# Side-chain changes in a nanobody against ribonuclease VapC

The target was the bacterial ribonuclease VapC: MKRYVLDSHAMIAFFEDEAGADAVAALLREFLANKAKGYMSVVNWGEICYSTMREQGREEAEKVLLQFAKYPIELVDADQVLTHEAAKLKGAYRIAYADCFAAALSLKLKAILVTGDPEFRQLEEKVSIQWIHPNG

The starting binder was a nanobody (VHH): EVQLVESGGGLVQPGGSLRLSCAASGFDIMLYGMSWVRQAPGKGLEWIGRIARSGRLSYNPSLQSLVTISRDNSKNTLYLQMNSLRAEDTATYYCARVKSRDPWGMDYWGQGTTVTVSS

Predicted starting complex, target first:
Amino acid sequence: MKRYVLDSHAMIAFFEDEAGADAVAALLREFLANKAKGYMSVVNWGEICYSTMREQGREEAEKVLLQFAKYPIELVDADQVLTHEAAKLKGAYRIAYADCFAAALSLKLKAILVTGDPEFRQLEEKVSIQWIHPNG
Amino acid sequence: EVQLVESGGGLVQPGGSLRLSCAASGFDIMLYGMSWVRQAPGKGLEWIGRIARSGRLSYNPSLQSLVTISRDNSKNTLYLQMNSLRAEDTATYYCARVKSRDPWGMDYWGQGTTVTVSS
């Protein structure tokens, strides 16, 4: 069974009907059917929270998080081991720290990272990536 | 195949309330945004509101005090609650699946259900 790690970029694209939203919807359908497993680091979950708060306020952010909880995506805590792996990636690459948690989790779980954030191209030799944007 | 079927229309007295249903099949309503639109006799389409994939509600400002959109994921059904109805609310009401961020970006539409507000 394939394992996928979603970053905040992918989930925000889904929620906001941005480019790549249908690709994320197709994966969520596979998770609902138990054909694949979805994961997210709590750090990236936090990015969904603060990004929605900034754009739409606290009450809307809470509603988005309640909706997120309805999808069969397993949230993974950022313990010291995962944080150390993310920090090593941050030290080696010019990638946002939160993105390093998505990558570290993908490596730990031998999962495919699902994103549309082009900063992850720096990790293509290290991390299996499924891009959400059609045609590039 | 994607299908949307509206129901719950009919005759209602002024000041009354009505709840319309939109049963979806061929897709999971939880994975898509959904909208309500209406068309009064001899008029163009009027956008009522939308529930986004996130559950976020957006309404036509002129109607927001009169309507409430909700969904029941377990029944794959979208709802429109309408209150304090007036003769001008007589229309055919449609549900539609959202395709894009454009308020009118919709890919599938129901056949509609007719609401008549009359004494």

The site was largely helical, with a hydrophobic surface formed by target Phe14, Phe15, Leu28, Leu32, Val64 and Tyr71. Its charged residues included Glu16, Asp17, Asp22, Arg29 and Glu60. Numbering is sequential along each chain and follows no antibody scheme.

All structures were predicted, and every verdict on binding was computed from them rather than measured. Each step changed the incumbent, the best binder so far.

## Step 1: L31F and S54D

Consider L31F in CDR1 with S54D in CDR2: predicted affinity fell far below that of the starting design. Binder Leu31 had nestled among target Leu28, Arg29, Leu32 and Tyr71, while Ser54 lay against target Phe15. The variant could not be placed reliably, so crowding by the ring or repulsion of the new acid remained conjecture.

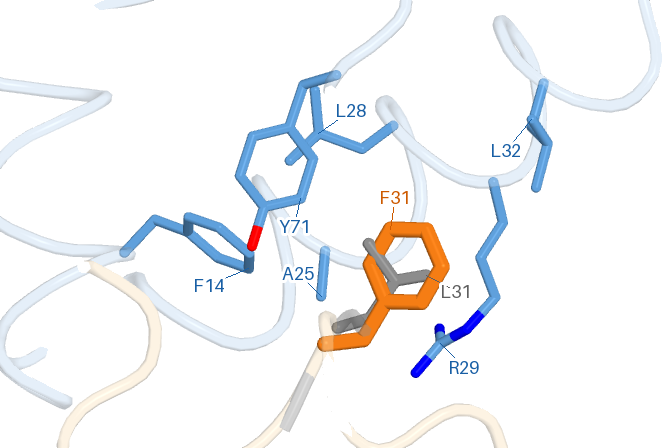
L31F near target Leu28, Leu32 and Tyr71, with the old side chain gray, the new one orange and target residues blue. Here and below, any dashes link polar atoms that lie close in one sampled model; a bond that most other predictions lack is treated as absent in the text.

## Step 2: M30I and V98A

The variant with M30I in CDR1 and V98A in CDR3 was expected to bind more strongly, and became the incumbent. Ile30 kept the backbone hydrogen bond and packing with target Tyr71, exchanging target Leu32 for Lys70. Ala98 gave up a glancing contact with target Asp17, and binder Arg56 lost its salt bridge to target Glu16. The contacts did not explain the gain, and neither change could be credited alone.

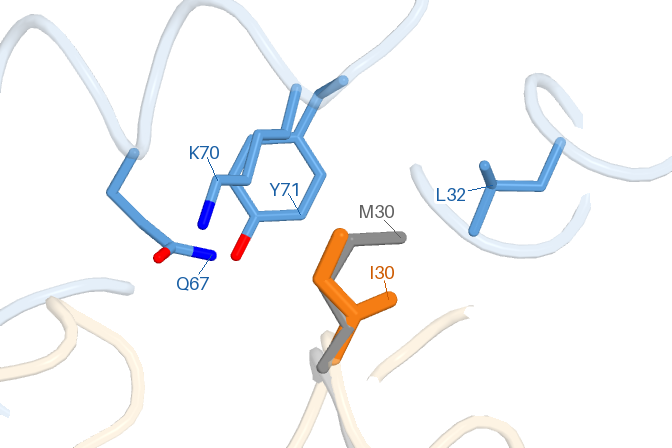
M30I beside target Leu32, Lys70 and Tyr71.

## Step 3: S54T

Set against the incumbent, S54T was a weaker binder in the model. Threonine kept target Phe15 and reached Val64, and CDR1 gained polar contacts with target Arg29, but binder Arg53 came away from target Ala21. The extra methyl may have shifted how CDR2 sat.

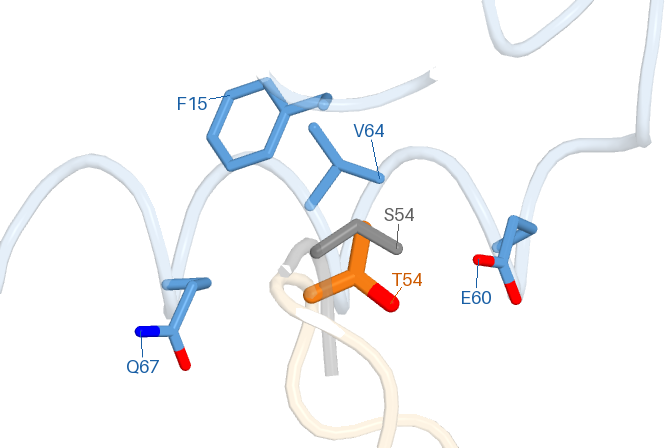
S54T beside target Phe15 and Val64.

## Step 4: D28E

The predicted effect of D28E in CDR1 was improved engagement, and it was carried forward. Aspartate had only grazed target Arg29 and Leu32. Glutamate, one methylene longer, lay along Arg29 and formed a salt bridge, while binder Arg56 regained target Glu16. With the charge unchanged, the benefit plausibly came from a more comfortable reach.

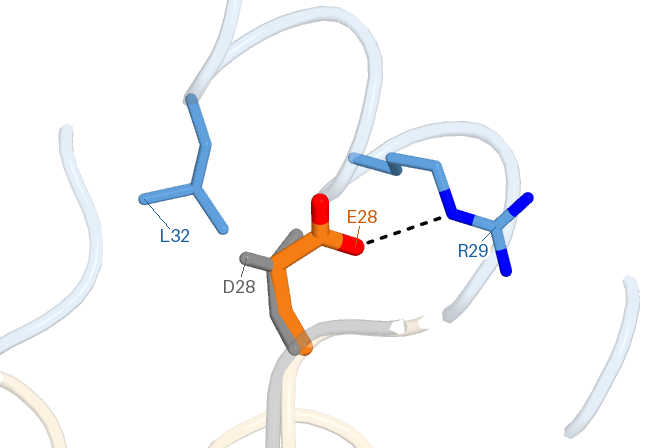
D28E beside target Arg29 and Leu32.

## Step 5: S54K and G55T

With S54K and G55T, computed affinity dropped far below the incumbent's. Lys54 bonded to target Glu16 and Gln56, but binder Arg56 lost those same partners, suggesting competition between the two cations. Thr55, like glycine, only brushed target Gln67, though it may have restricted the loop's backbone.

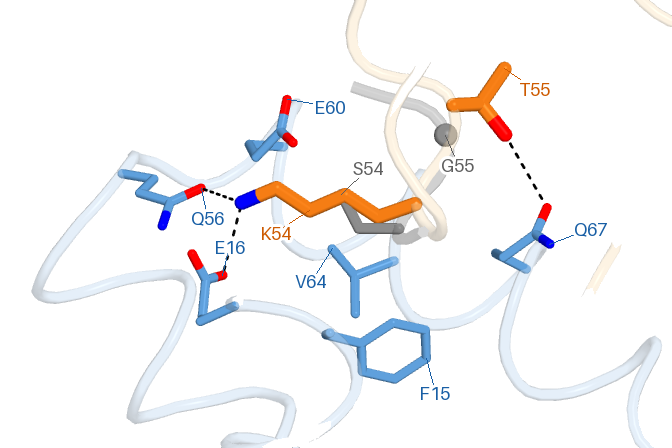
S54K and G55T near target Phe15, Glu16, Gln56 and Gln67.

## Step 6: R53H and R56N

The R53H and R56N variant was expected to bind far more weakly. In CDR2, Arg53 had paired with target Asp17 and Asp22 and rested on Phe14 and Ala21, while Arg56 had engaged target Glu16, Gln56 and Glu60. No dependable binding geometry emerged, probably because shorter, largely neutral side chains suited this acidic patch poorly.

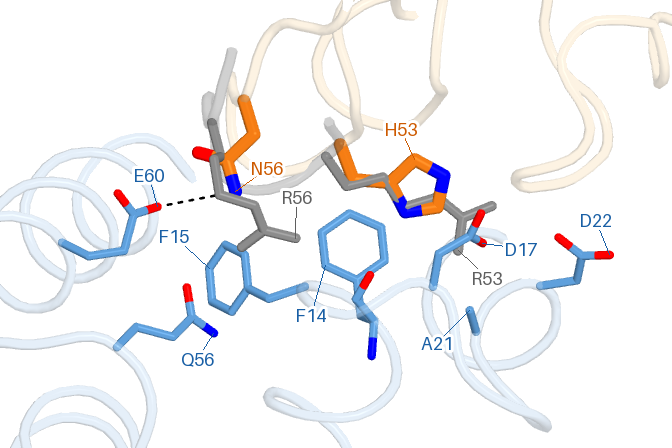
R53H and R56N near target Asp17, Asp22, Gln56 and Glu60.

## Step 7: E28L and Y32H

Set against the incumbent, E28L with Y32H was modelled as an equivalent binder and was not kept. Leu28 gave up the salt bridge to target Arg29, and His32 lost tyrosine's faint contact with target Asp22 and Ala25. Binder Leu31 picked up target Phe14, perhaps in compensation.

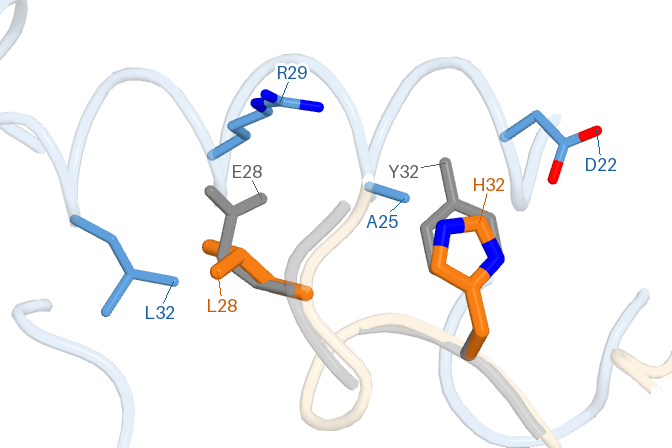
E28L and Y32H near target Asp22, Ala25, Arg29 and Leu32.

## Step 8: S58T and S100G

Together, S58T in CDR2 and S100G in CDR3 improved predicted engagement, giving a new incumbent. Ser100 had scarcely reached target Asp17, whereas glycine made a backbone hydrogen bond to it, although binder Arg101 stopped packing against target Glu16. Position 58 had no lasting contact either way. A closer approach by glycine was the likelier explanation, but the changes were not separated.

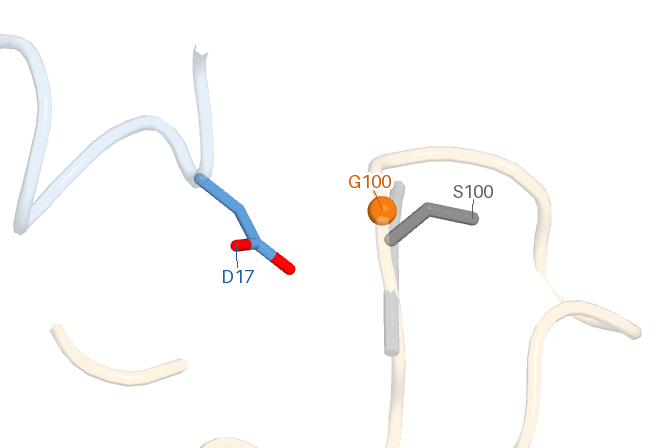
S100G beside target Asp17.

## Step 9: E28L and T58K

Consider E28L with T58K: predicted affinity was neither raised nor lowered, and the incumbent stayed. Leu28 traded the salt bridge with target Arg29 for packing against target Leu32, and binder Leu31 again gained target Phe14. Lys58 found no stable partner. Hydrophobic contact apparently could stand in for the ion pair.

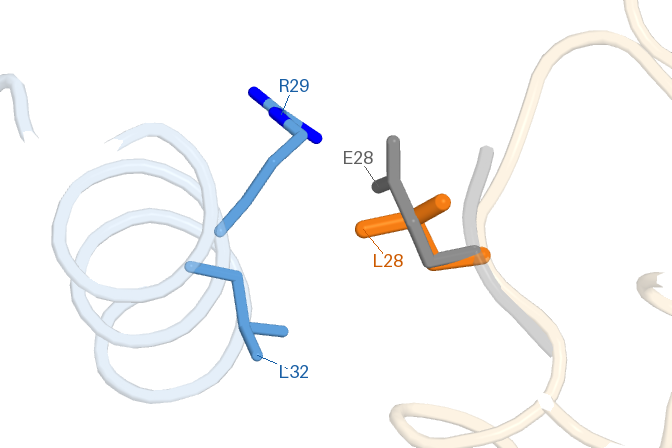
E28L beside target Arg29 and Leu32.

## Step 10: L31W

The L31W variant was expected to bind far more weakly than the incumbent. Leucine had fitted among target Leu28, Arg29, Leu32 and Tyr71, and with tryptophan the binder had no trustworthy placement. This single change suggested a pocket too tight for a large ring, consistent with step 1.

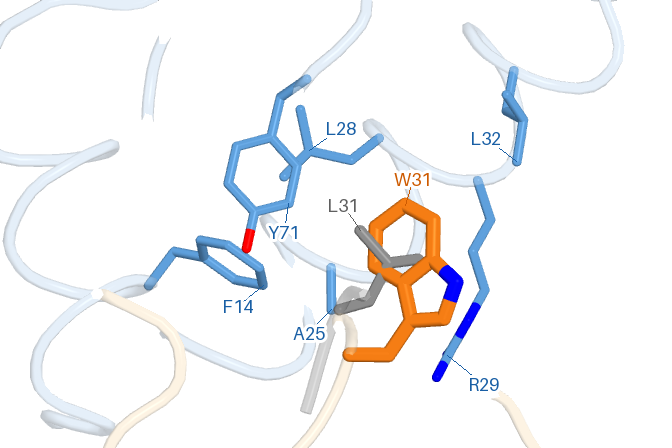
L31W among target Leu28, Arg29, Leu32 and Tyr71.

## Step 11: I30D

Compared with the incumbent, I30D was computed to be a weaker binder. Aspartate kept the backbone hydrogen bond to target Tyr71 and added a bond to Gln67, but lost the packing against the tyrosine. New contacts from binder Leu31 and Arg53 to target Phe14 did not rescue it, implying that nonpolar contact with Tyr71 mattered.

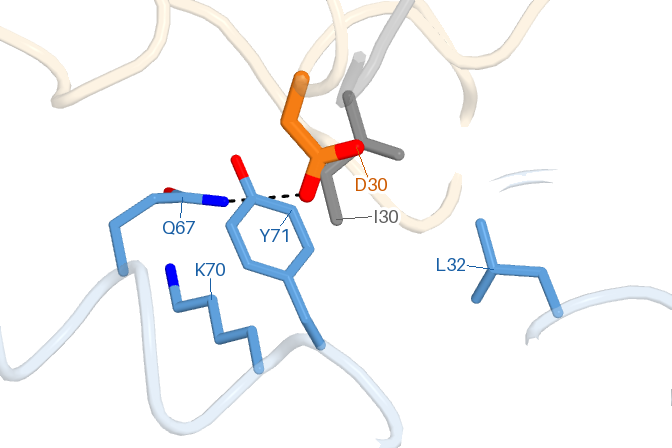
I30D beside target Gln67 and Tyr71.

## Step 12: E28D and I30M

Restoring two starting residues through E28D and I30M reduced predicted engagement. Asp28 still formed a salt bridge with target Arg29 but no longer lay along it. Met30 touched target Leu32 and Lys70 as well as Tyr71, so a broader footprint was no guarantee of a better outcome.

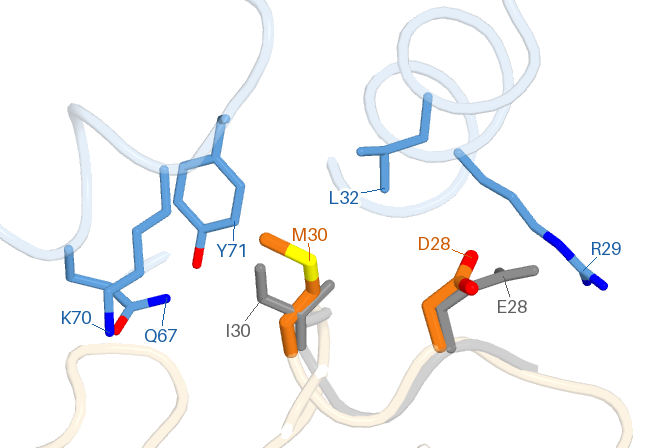
E28D and I30M near target Arg29, Leu32, Lys70 and Tyr71.

## Step 13: F27L and S54R

With F27L in CDR1 and S54R, modelled affinity was lowered. Position 27 stayed at the fringe of target Arg29. Arg54 formed salt bridges with target Glu16 and Glu60, but binder Arg56 left Glu60 and Gly100 lost its bond to target Asp17. As in step 5, a long cation here seemed to gain contacts at its neighbor's expense.

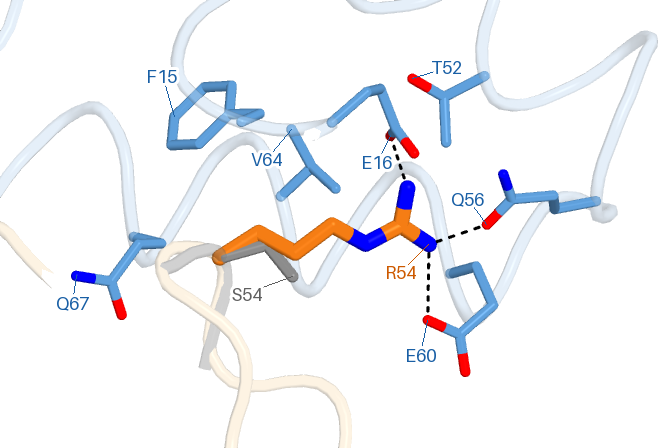
S54R near target Phe15, Glu16, Gln56 and Glu60.

## Step 14: E28Y and G55Y

The E28Y and G55Y variant was predicted to bind more weakly. Tyr28 lay against target Arg29 and Leu32 without a salt bridge, and Tyr55 against target Gln67, while binder Gly100 lost its bond to target Asp17. Because leucine had managed without that salt bridge, added bulk was a more plausible cause than lost charge.

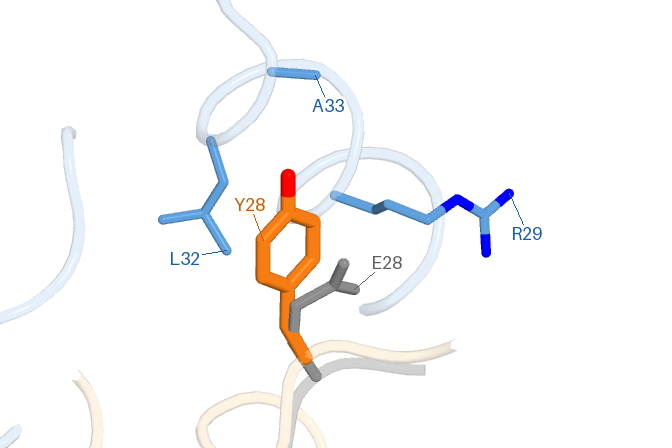
E28Y beside target Arg29, Leu32 and Ala33.

## Step 15: Y32F and G100V

Set against the incumbent, Y32F with G100V was a far weaker binder by prediction. Phe32 made no persistent contact, and Val100 merely skimmed target Asp17, without the backbone hydrogen bond. A branched side chain may have disfavored the conformation that glycine allowed.

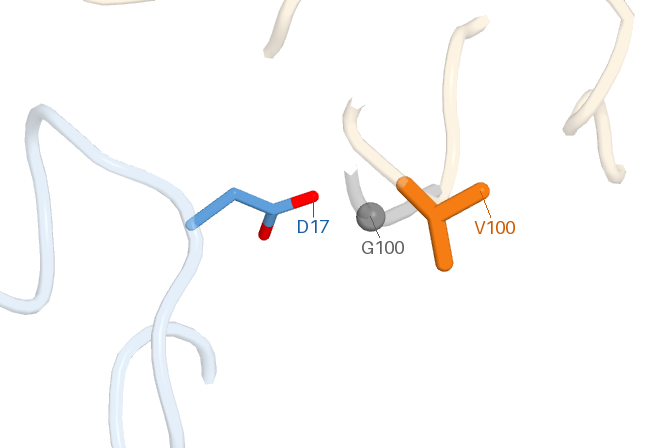
G100V beside target Asp17.

## Step 16: Y32F and G100K

Pairing Y32F with G100K sharply reduced computed engagement. Despite its complementary charge, Lys100 lost target Asp17 altogether, and Phe32 again lacked a steady partner. This pointed to a need for glycine, although both this variant and the previous one also lacked the Tyr32 hydroxyl, which could have contributed.

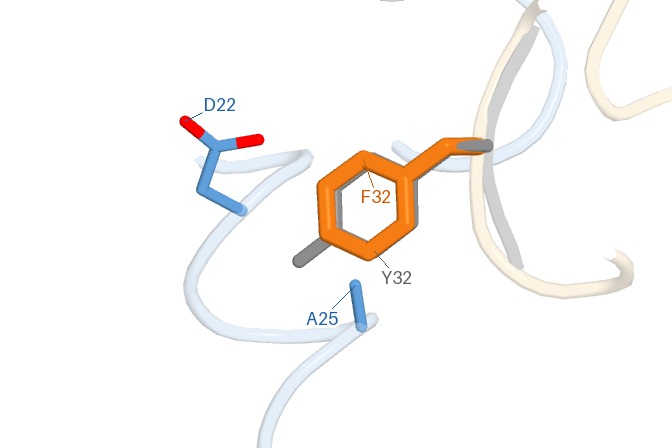
Y32F near target Asp22 and Ala25.

## Step 17: E28L and I30M

Consider E28L with I30M: predicted affinity was about level with that of the incumbent, which was retained. Leu28 hardly met target Arg29 and Leu32, while Met30 spread across target Leu32, Lys70 and Tyr71. The variant differed from step 12 only at position 28, suggesting that aspartate had been the main liability there.

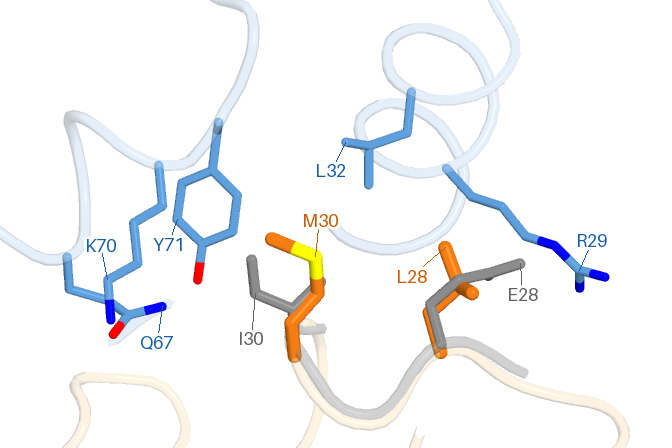
E28L and I30M near target Arg29, Leu32, Lys70 and Tyr71.

## The best design and what the target favored

The best of the series came from step 8: EVQLVESGGGLVQPGGSLRLSCAASGFEIILYGMSWVRQAPGKGLEWIGRIARSGRLTYNPSLQSLVTISRDNSKNTLYLQMNSLRAEDTATYYCARAKGRDPWGMDYWGQGTTVTVSS

It carried D28E, M30I, S58T, V98A and S100G, and was predicted to bind far better than the start, with a confidently modelled interface.

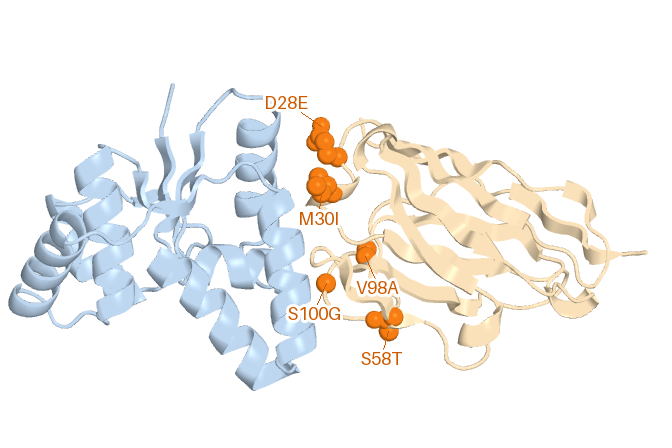
The final complex, with the target pale blue, the binder pale orange and side chains that differ from the start as orange spheres.

In CDR1, the predictions favored leucine at 31 in the target's hydrophobic pocket and a nonpolar residue at 30, isoleucine or methionine, against target Tyr71. Position 28 accepted glutamate or leucine near target Arg29.

Facing the acidic patch, they favored keeping binder Arg53 against target Asp17 and Asp22, and binder Arg56 against target Glu60, with small Ser54 and Gly55 between them. In CDR3, Lys99 and Arg101 paired with target Asp22 and Glu16 respectively, flanking a glycine whose backbone bonded to target Asp17.

The predictions argued against aromatic rings at binder position 31, aspartate at 28 or 30, and larger residues at 54. They also disfavored replacing Gly55, Gly100 or the arginines at 53 and 56, though that evidence came only from paired changes.